Side-chain changes in a minibinder against a Porphyromonadaceae HU protein

The target was an HU family DNA-binding protein from a Porphyromonadaceae bacterium.

Target sequence: MNKGEMIKLIADKHGYTIQDVETIINAFFKHARNILHERERVAISGFGSFVVNQRAARTALNPRTQEVIDVPAKEVVQFVPGKSLLLK

Starting binder sequence: QSEIVERAKLIANIIVFVAEHVKKDEDMSKKEKKEILKKGMRILRKALKKADKEDDEDDREEAIAILRNALSRVEYIDKAVDKMQ

Structure prediction before any mutation:
């Protein structure tokens, strides 16, 4: 299920127009993206949060050449699932 | 622990989040901001109508309070956007 299919499902189930749901969802992700680019957390109460973490620099073995390489530090966006996403 | 109250909290939080960040968006035109705020208010008003039909009085009152608060905040932002140049 992609975003467009989810928008249609929400609109149909709850009696909203597809256009209204799409507009709000697109605005949410646009601004969430901007917040994450500023390295700030986006929390969605009852679902989970998006955080920016720094992955430390490390060394690794190149699997093709078996040479040791340096992997530099970088920033990554991670999703931290809330309890409601626990699978049983 | 009513699903209607939890749904009201999520709808309110999402739409208020959008409204506040739309207001701050310096790259978005006034017309674009107004369109998004109008659609957010339309969703909140429909959610209020649904909440008013809830049989449980405590759940009904709590859901309505959450959604009215969100609608009032978005209406305030909409008026503030009207005054932008």
């Amino acid at each position: 299920m992609n975003k467009g299919e989810m928008i249609k499902l929400i609109a149909d189930k709850h009696g909203y127009t597809i256009q209204d749901v799409e507009t709000i969802i697109n605005a949410f992700f646009k601004h969430a993206r901007n917040i994450l680019h500023e390295r700030e957390r986006v929390a969605i109460s009852g679902f989970g949060s998006f955080v920016v973490n720094q992955r430390a620099a490390r060394t690794a073995l190149n699997p093709r050449t078996q040479e040791v390489i340096d992997v530099p530090a970088k920033e990554v966006v991670q999703f931290v699932p809330g309890k409601s996403l626990l699978l049983k | 622990q009513s699903e209607i109250v939890e749904r009201a909290k999520l709808i309110a939080n999402i739409i208020v989040f959008v409204a506040e960040h739309v207001k701050k968006d310096e790259d978005m035109s006034k017309k674009e901001k107004k369109e998004i705020l109008k659609k957010g208010m339309r969703i909140l008003r429909k959610a209020l109508k649904k909440a008013d039909k809830e049989d449980d009085e405590d759940d009904r009152e709590e859901a309505i309070a959450i959604l009215r608060n969100a609608l009032s905040r978005v209406e305030y932002i909409d008026k503030a956007v009207d005054k932008m140049q």

The structures and binding effects described here, however plausible, were computed and not measured.

The first variant changed Leu10 to Ile and Asn13 to Ser in the binder's first helix, and computed binding went up. Both original residues had only grazed target Ser45. Ile10 packed against target Gly46 and Phe47, while Ser13 lay against Ile44 and Ser45 and hydrogen bonded to the Ser45 backbone. A branched hydrophobe and a short hydroxyl probably fitted this strand and loop more closely, though their contributions were not separated. This variant became the template, the best design so far and the basis for further changes.

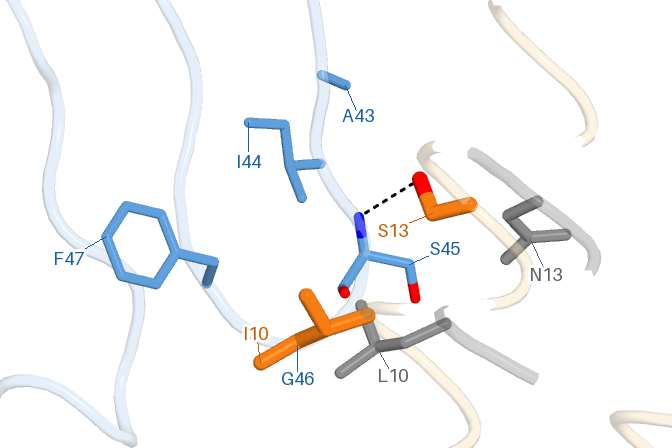
Leu10 to Ile and Asn13 to Ser near target Ala43 to Phe47, with old side chains gray, new ones orange and target residues blue. These views use one predicted model apiece and draw its polar contacts as dashes; a bond that most other predictions lack is treated as absent in the text.

Changing Lys9 to Gln and Ile14 to Phe, also in the first helix, sharply reduced predicted binding. Gln9 rested on target Ser45 as the lysine had. Ile14 had packed on target Phe28 and Ile44, whereas Phe14 kept Phe28 and exchanged Ile44 for Ile24 and Ile25. The ring may have been too bulky for this hydrophobic site, and the template was kept.

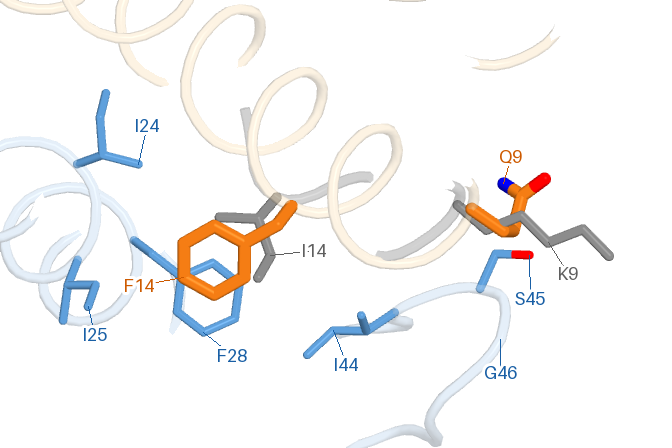
Ile14 to Phe and Lys9 to Gln, with target Ile24, Ile25, Phe28 and Ile44 to Gly46.

Lys50 to Asn in the second helix, with Asp82 to Ser in the third, was predicted to stabilize the complex. Asn50 retained the lysine's hydrogen bond to the backbone of target His14 but not its other bond to that residue, and binder Lys46 lost a hydrogen bond to the target Gly15 backbone. Position 82 made no steady target contact in either form. The contacts did not explain the gain. Both changes entered the template.

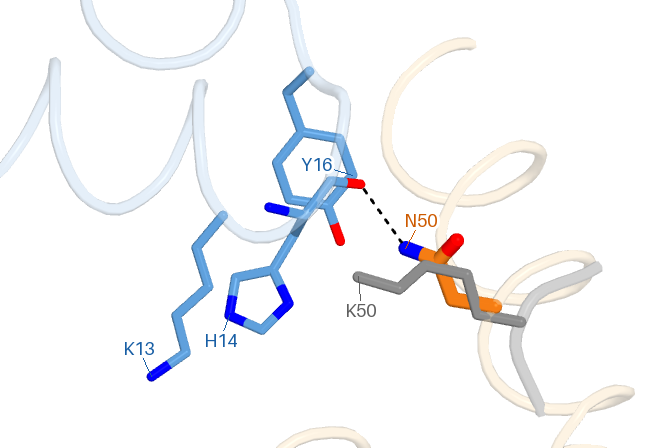
Lys50 to Asn beside target Lys13, His14 and Tyr16.

With Phe17 changed to Tyr in the first helix and Lys39 to Arg in the second, predicted affinity was lower. Phe17 had lain among target Phe28, His31, Ala32, Ile35 and Val42, and the tyrosine lost His31 and Ile35. Arg39 traded a hydrogen bond to target Thr23 for a salt bridge to Asp20. Binder Ile36 gained packing, but Ile10 and Ser13 lost some. A hydroxyl may have been unwelcome in the largely nonpolar pocket around position 17. Neither change was kept.

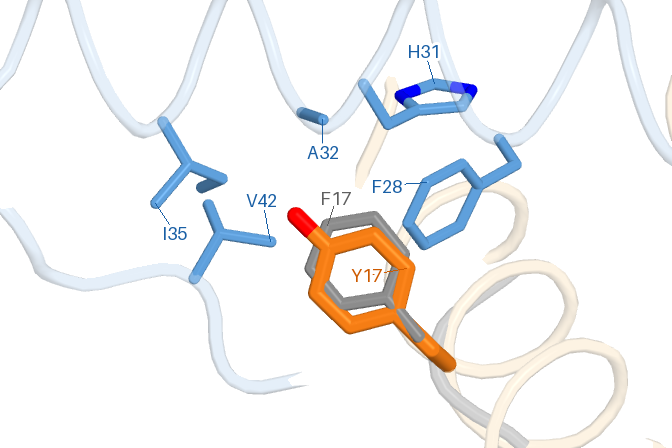
Phe17 to Tyr among target Phe28, His31, Ala32, Ile35 and Val42.

Ile36 to Thr in the second helix and Glu75 to Gln in the third left predicted binding essentially unchanged. Both residues at position 36 only skimmed target Thr23, Ile24 and Ala27, and position 75 had no steady contact with the target. Such loose engagement probably left little to lose, and the template stayed as it was.

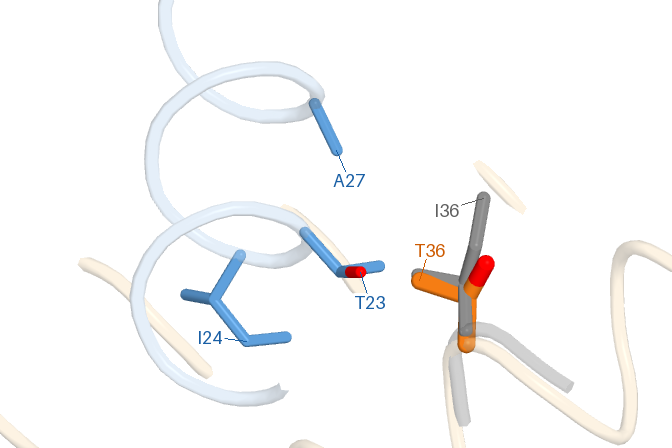
Ile36 to Thr opposite target Thr23, Ile24 and Ala27.

Replacing Asp25 with Gln, in the loop after the first helix, and Lys46 with Tyr, in the second helix, made computed binding go down steeply. The neutral Gln25 gained a hydrogen bond to target His31 but gave up the salt bridge to Lys30. Tyr46 packed on target Gly15 and Tyr16 just as the lysine had. The lost charge pair was the more visible cause, although it was not tested alone. The variant was discarded.

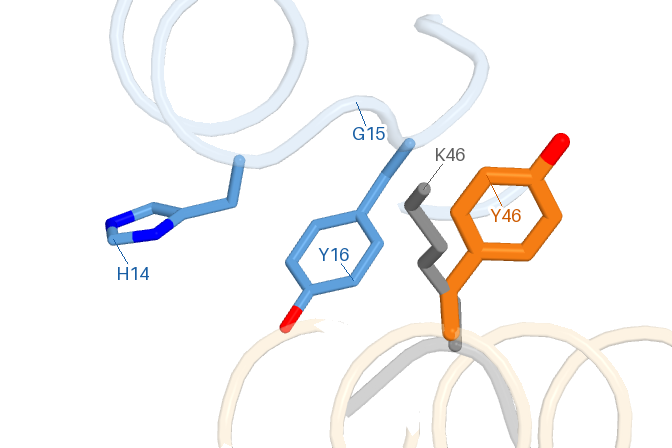
Lys46 to Tyr next to target His14, Gly15 and Tyr16.

A variant combining Ile10 to Trp with Phe17 to Tyr had much lower predicted affinity. Trp10 still reached target Gly46 and Phe47, but the backbone-to-backbone hydrogen bond between Ile10 and target Ser45 disappeared, as did the contacts of binder Ser13 with Ile44 and Ser45. Tyr17 held only Phe28 and Ile35 of its pocket. The larger side chains may have pushed the first helix off the target, and neither was retained.

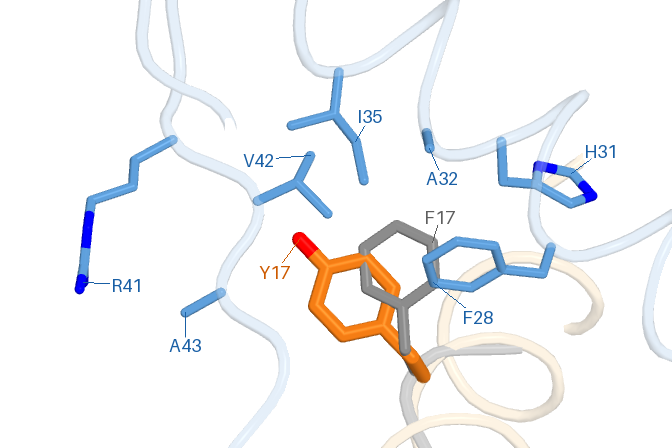
Phe17 to Tyr with target Phe28, His31, Ala32, Ile35 and Arg41 to Ala43.

Arg42 to Met and Ile43 to Val, neighbors in the second helix, were predicted to destabilize the complex strongly. Methionine could not replace the arginine's salt bridge to target Asp20, and the shorter Val43 kept Tyr16 and Ile24 but no longer reached Asp20. Binder Val18 also lost target Ile24. Binder Lys39 formed its own salt bridge to Asp20, apparently without making up the loss, so the template stood.

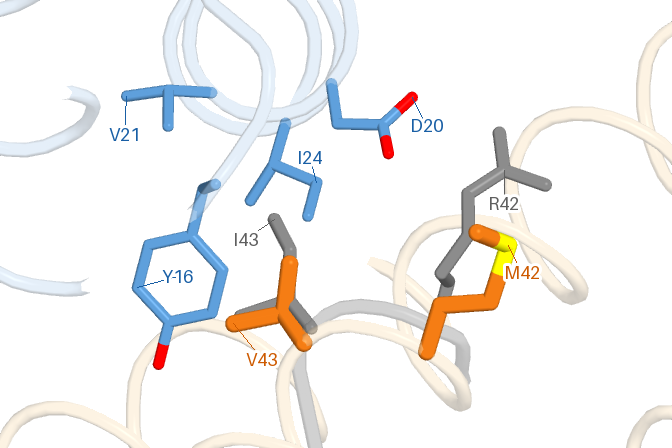
Arg42 to Met and Ile43 to Val facing target Tyr16, Asp20, Val21 and Ile24.

Predicted binding was greatly reduced when Phe17 was changed to Ile and Ile43 to Tyr. Ile17 touched only Phe28 in the target pocket. Tyr43 packed on target Tyr16 and Ile24 and hydrogen bonded to Tyr16 through its backbone, but lost Asp20. Binder Lys46 regained its bond to target Gly15, while Val18 and Asn50 lost their hold on target Ile24 and His14, respectively. The ring at position 43 may have shifted the second helix. The variant was set aside.

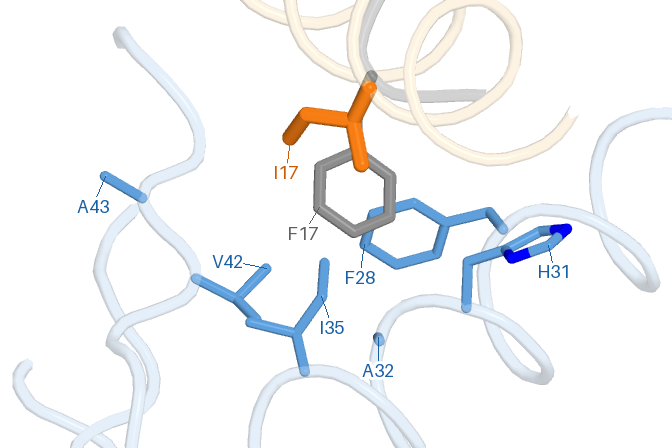
Phe17 to Ile among target Phe28, His31, Ala32, Ile35, Val42 and Ala43.

Val22 to Met in the first helix, paired with Arg42 to Tyr, also brought computed binding far down. Met22 packed on target His31, which the valine had only brushed, but Tyr42 lost the salt bridge and made glancing contact with target Gly15 and Asp20. Binder Lys39 again paired with Asp20, and Val18 again lost target Ile24. A second large loss on removing Arg42 suggested that its positive charge mattered. The template was retained.

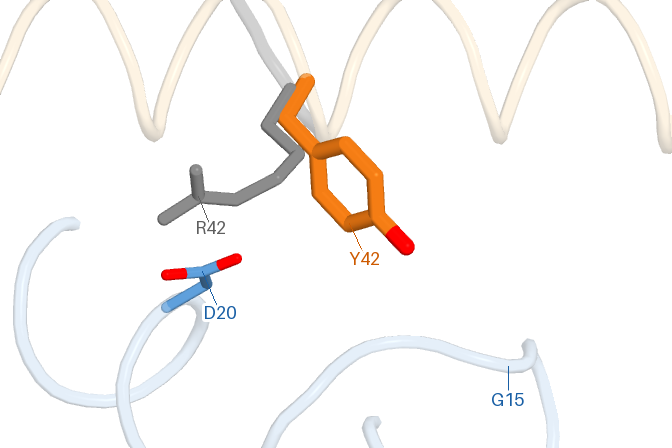
Arg42 to Tyr near target Gly15 and Asp20.

Lys9 to Leu with Ile43 to Val made no appreciable difference to predicted affinity. Leu9 added target Gly46 to the existing Ser45 contact, Val43 again lost Asp20, and binder Ile15 replaced Val18 against target Ile24. The tolerance of Val43 here pointed to Arg42 to Met as the likelier source of the earlier loss. Neither change was adopted.

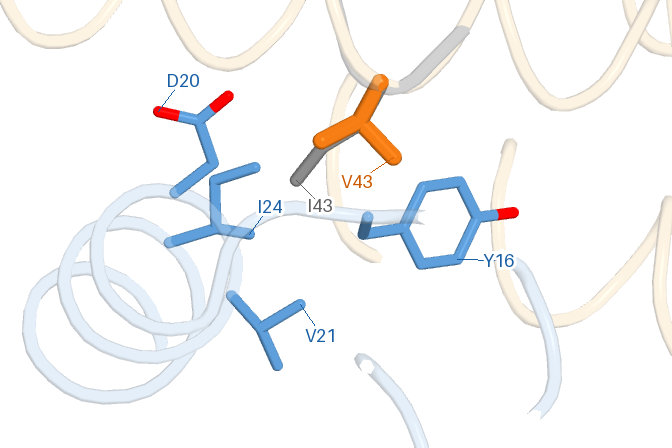
Ile43 to Val opposite target Tyr16, Asp20, Val21 and Ile24.

Glu6 to Ala in the first helix and Gly40 to Val in the second were predicted to destabilize the complex severely. Ala6 lost only a faint contact with target Ser84. Val40 packed on target Ile24, which the glycine had scarcely reached, and binder Ile15 again took over from Val18 there. The added side chain may have crowded a tight junction, although the contacts alone did not establish this. Both changes were dropped.

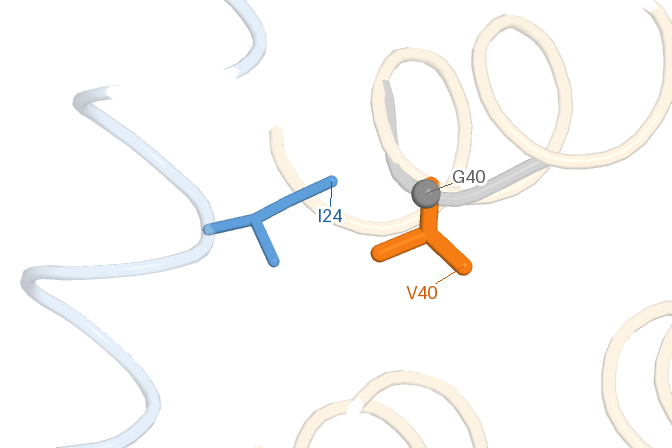
Gly40 to Val beside target Ile24.

Predicted binding was improved by Glu6 to Ile together with Met28 to Val, in the loop after the first helix. Ile6 packed on target Ser84, where the glutamate had made only marginal contact. Met28 had brushed target Lys30 and His31, and Val28 brushed only Lys30, while binder Val22 now settled against His31. Closer packing at either end of the first helix could account for the gain. This variant became the template.

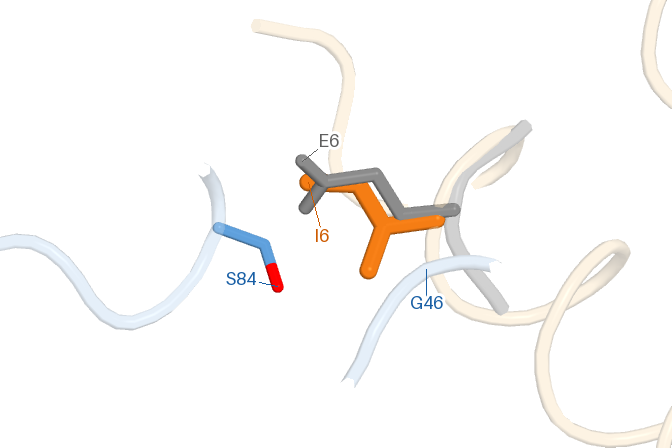
Glu6 to Ile near target Gly46 and Ser84.

On changing Ile10 to Tyr and Ile36 to Leu, computed binding went down. Tyr10 hydrogen bonded to target Ser84 and the Gly46 backbone, but lost the packing on Ile44 and the backbone bond with Ser45. Leu36 packed more fully on target Thr23, Ile24 and Ala27, yet binder Lys9, Val18 and Val22 all lost contacts. The new interactions seemed not to offset a poorer seating of the first helix, and the variant was not pursued.

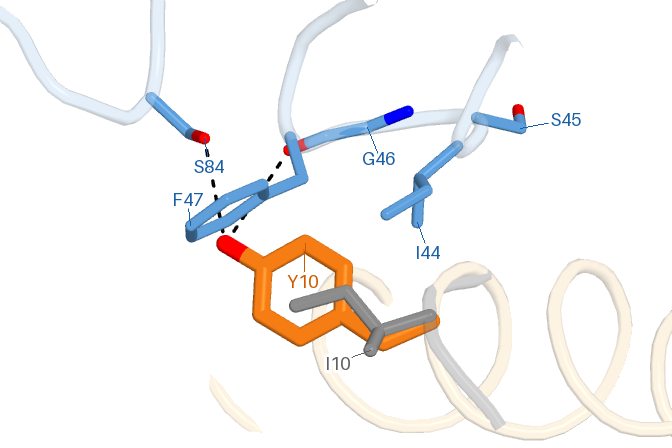
Ile10 to Tyr with target Ile44 to Phe47 and Ser84.

Predicted affinity was far lower for Val18 to Tyr with Val22 to Thr, one turn apart in the first helix. Val18 had packed on target Ile24, Ala27 and Phe28, and the tyrosine lost Phe28. Thr22 replaced packing on target His31 with a hydrogen bond. Binder Ile15 and Phe17 gained packing, but the large, polar-tipped ring probably suited this nonpolar helical face poorly. The template was kept.

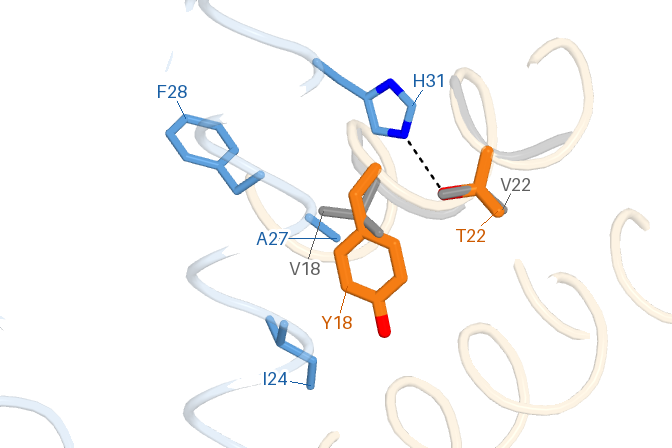
Val18 to Tyr and Val22 to Thr against target Ile24, Ala27, Phe28 and His31.

Ile11 to Thr and Phe17 to Leu, both in the first helix, left computed binding about level. Thr11 gave up only a slight contact with target Tyr16. Leu17 kept target Phe28 and gained Ile35 while losing His31, Ala32 and Val42, and binder Val18 lost target Ile24. The pocket therefore appeared not to require an aromatic ring. The changes were not carried forward.

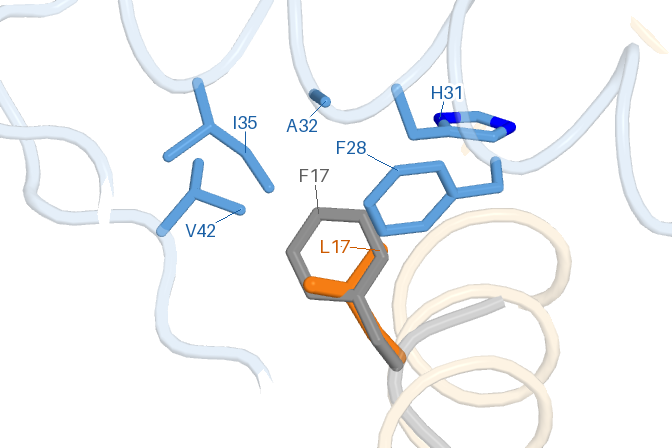
Phe17 to Leu among target Phe28, His31, Ala32, Ile35 and Val42.

Predicted binding was likewise unchanged by Phe17 to Ile with Val22 to Ala. Ile17 again touched only target Phe28, Ala22 barely reached His31, and binder Ser13 lost its packing on target Ser45 and a hydrogen bond to the Ala43 backbone. These losses cost surprisingly little, which implicated Tyr43 more than Ile17 in the earlier decline, although the template had since changed. The variant was not adopted.

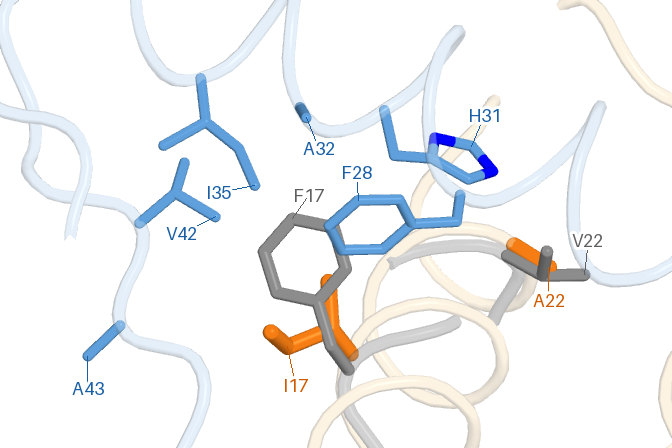
Phe17 to Ile and Val22 to Ala near target Phe28, His31, Ala32, Ile35, Val42 and Ala43.

Lys46 to Gln, with Ala80 to Leu in the third helix, neither raised nor lowered predicted affinity appreciably. Gln46 kept target Tyr16 but lost Gly15, and position 80 remained without steady target contact. The charge of Lys46 thus seemed dispensable, consistent with Asp25 to Gln having driven the earlier loss, though harm from Tyr46 was not excluded. The template remained.

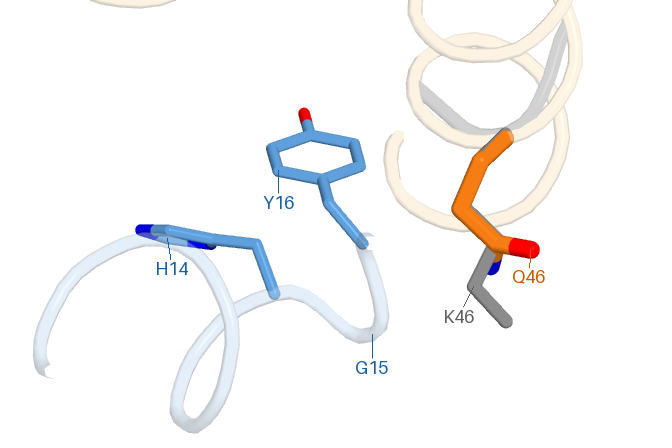
Lys46 to Gln next to target His14, Gly15 and Tyr16.

Ile10 to Thr and Ile14 to Trp together reduced predicted binding drastically. Thr10 kept the backbone bond with target Ser45 and added one to the Gly46 backbone, but lost its packing on Ile44, Gly46 and Phe47. Trp14 reached target Ile25 and Ile44 as well as Phe28. Lost hydrophobic contact at position 10 and crowding at position 14 were both plausible causes, and the variant was discarded.

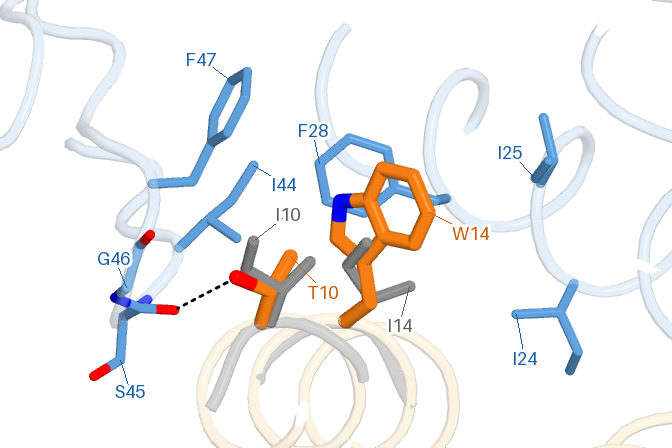
Ile10 to Thr and Ile14 to Trp with target Ile24, Ile25, Phe28 and Ile44 to Phe47.

The best design overall carried Glu6 to Ile, Leu10 to Ile, Asn13 to Ser, Met28 to Val, Lys50 to Asn and Asp82 to Ser. Its predicted affinity was much higher than that of the starting binder, and its interface was modelled with confidence.

Final binder sequence: QSEIVIRAKIIASIIVFVAEHVKKDEDVSKKEKKEILKKGMRILRKALKNADKEDDEDDREEAIAILRNALSRVEYIDKAVSKMQ

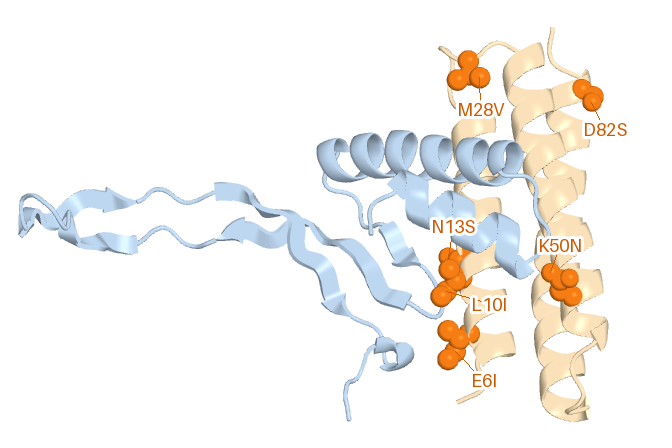
The whole final complex, with the target pale blue, the binder pale orange and side chains that differ from the start as orange spheres.

The predictions favored a first helix seated closely on the target, with Ile6 on target Ser84, Ile10 and a small hydrogen-bonding Ser13 along target Ile44 to Phe47, and compact hydrophobes at binder positions 14 and 18 against target Phe28. Binder position 17 appeared to need a nonpolar side chain, with Phe, Leu and Ile all tolerated. Around this core, they favored an acid at binder position 25 for target Lys30, Arg42 for target Asp20, Ile or Val at binder position 43, and Asn50 at the target His14 backbone. Because changes came in pairs, these assignments remained inferences. On that basis, the features to avoid were aromatic rings at binder positions 10, 14, 18 and 43, Thr at 10, Tyr at 17, added bulk at Gly40, and removal of the charge from Asp25 or Arg42.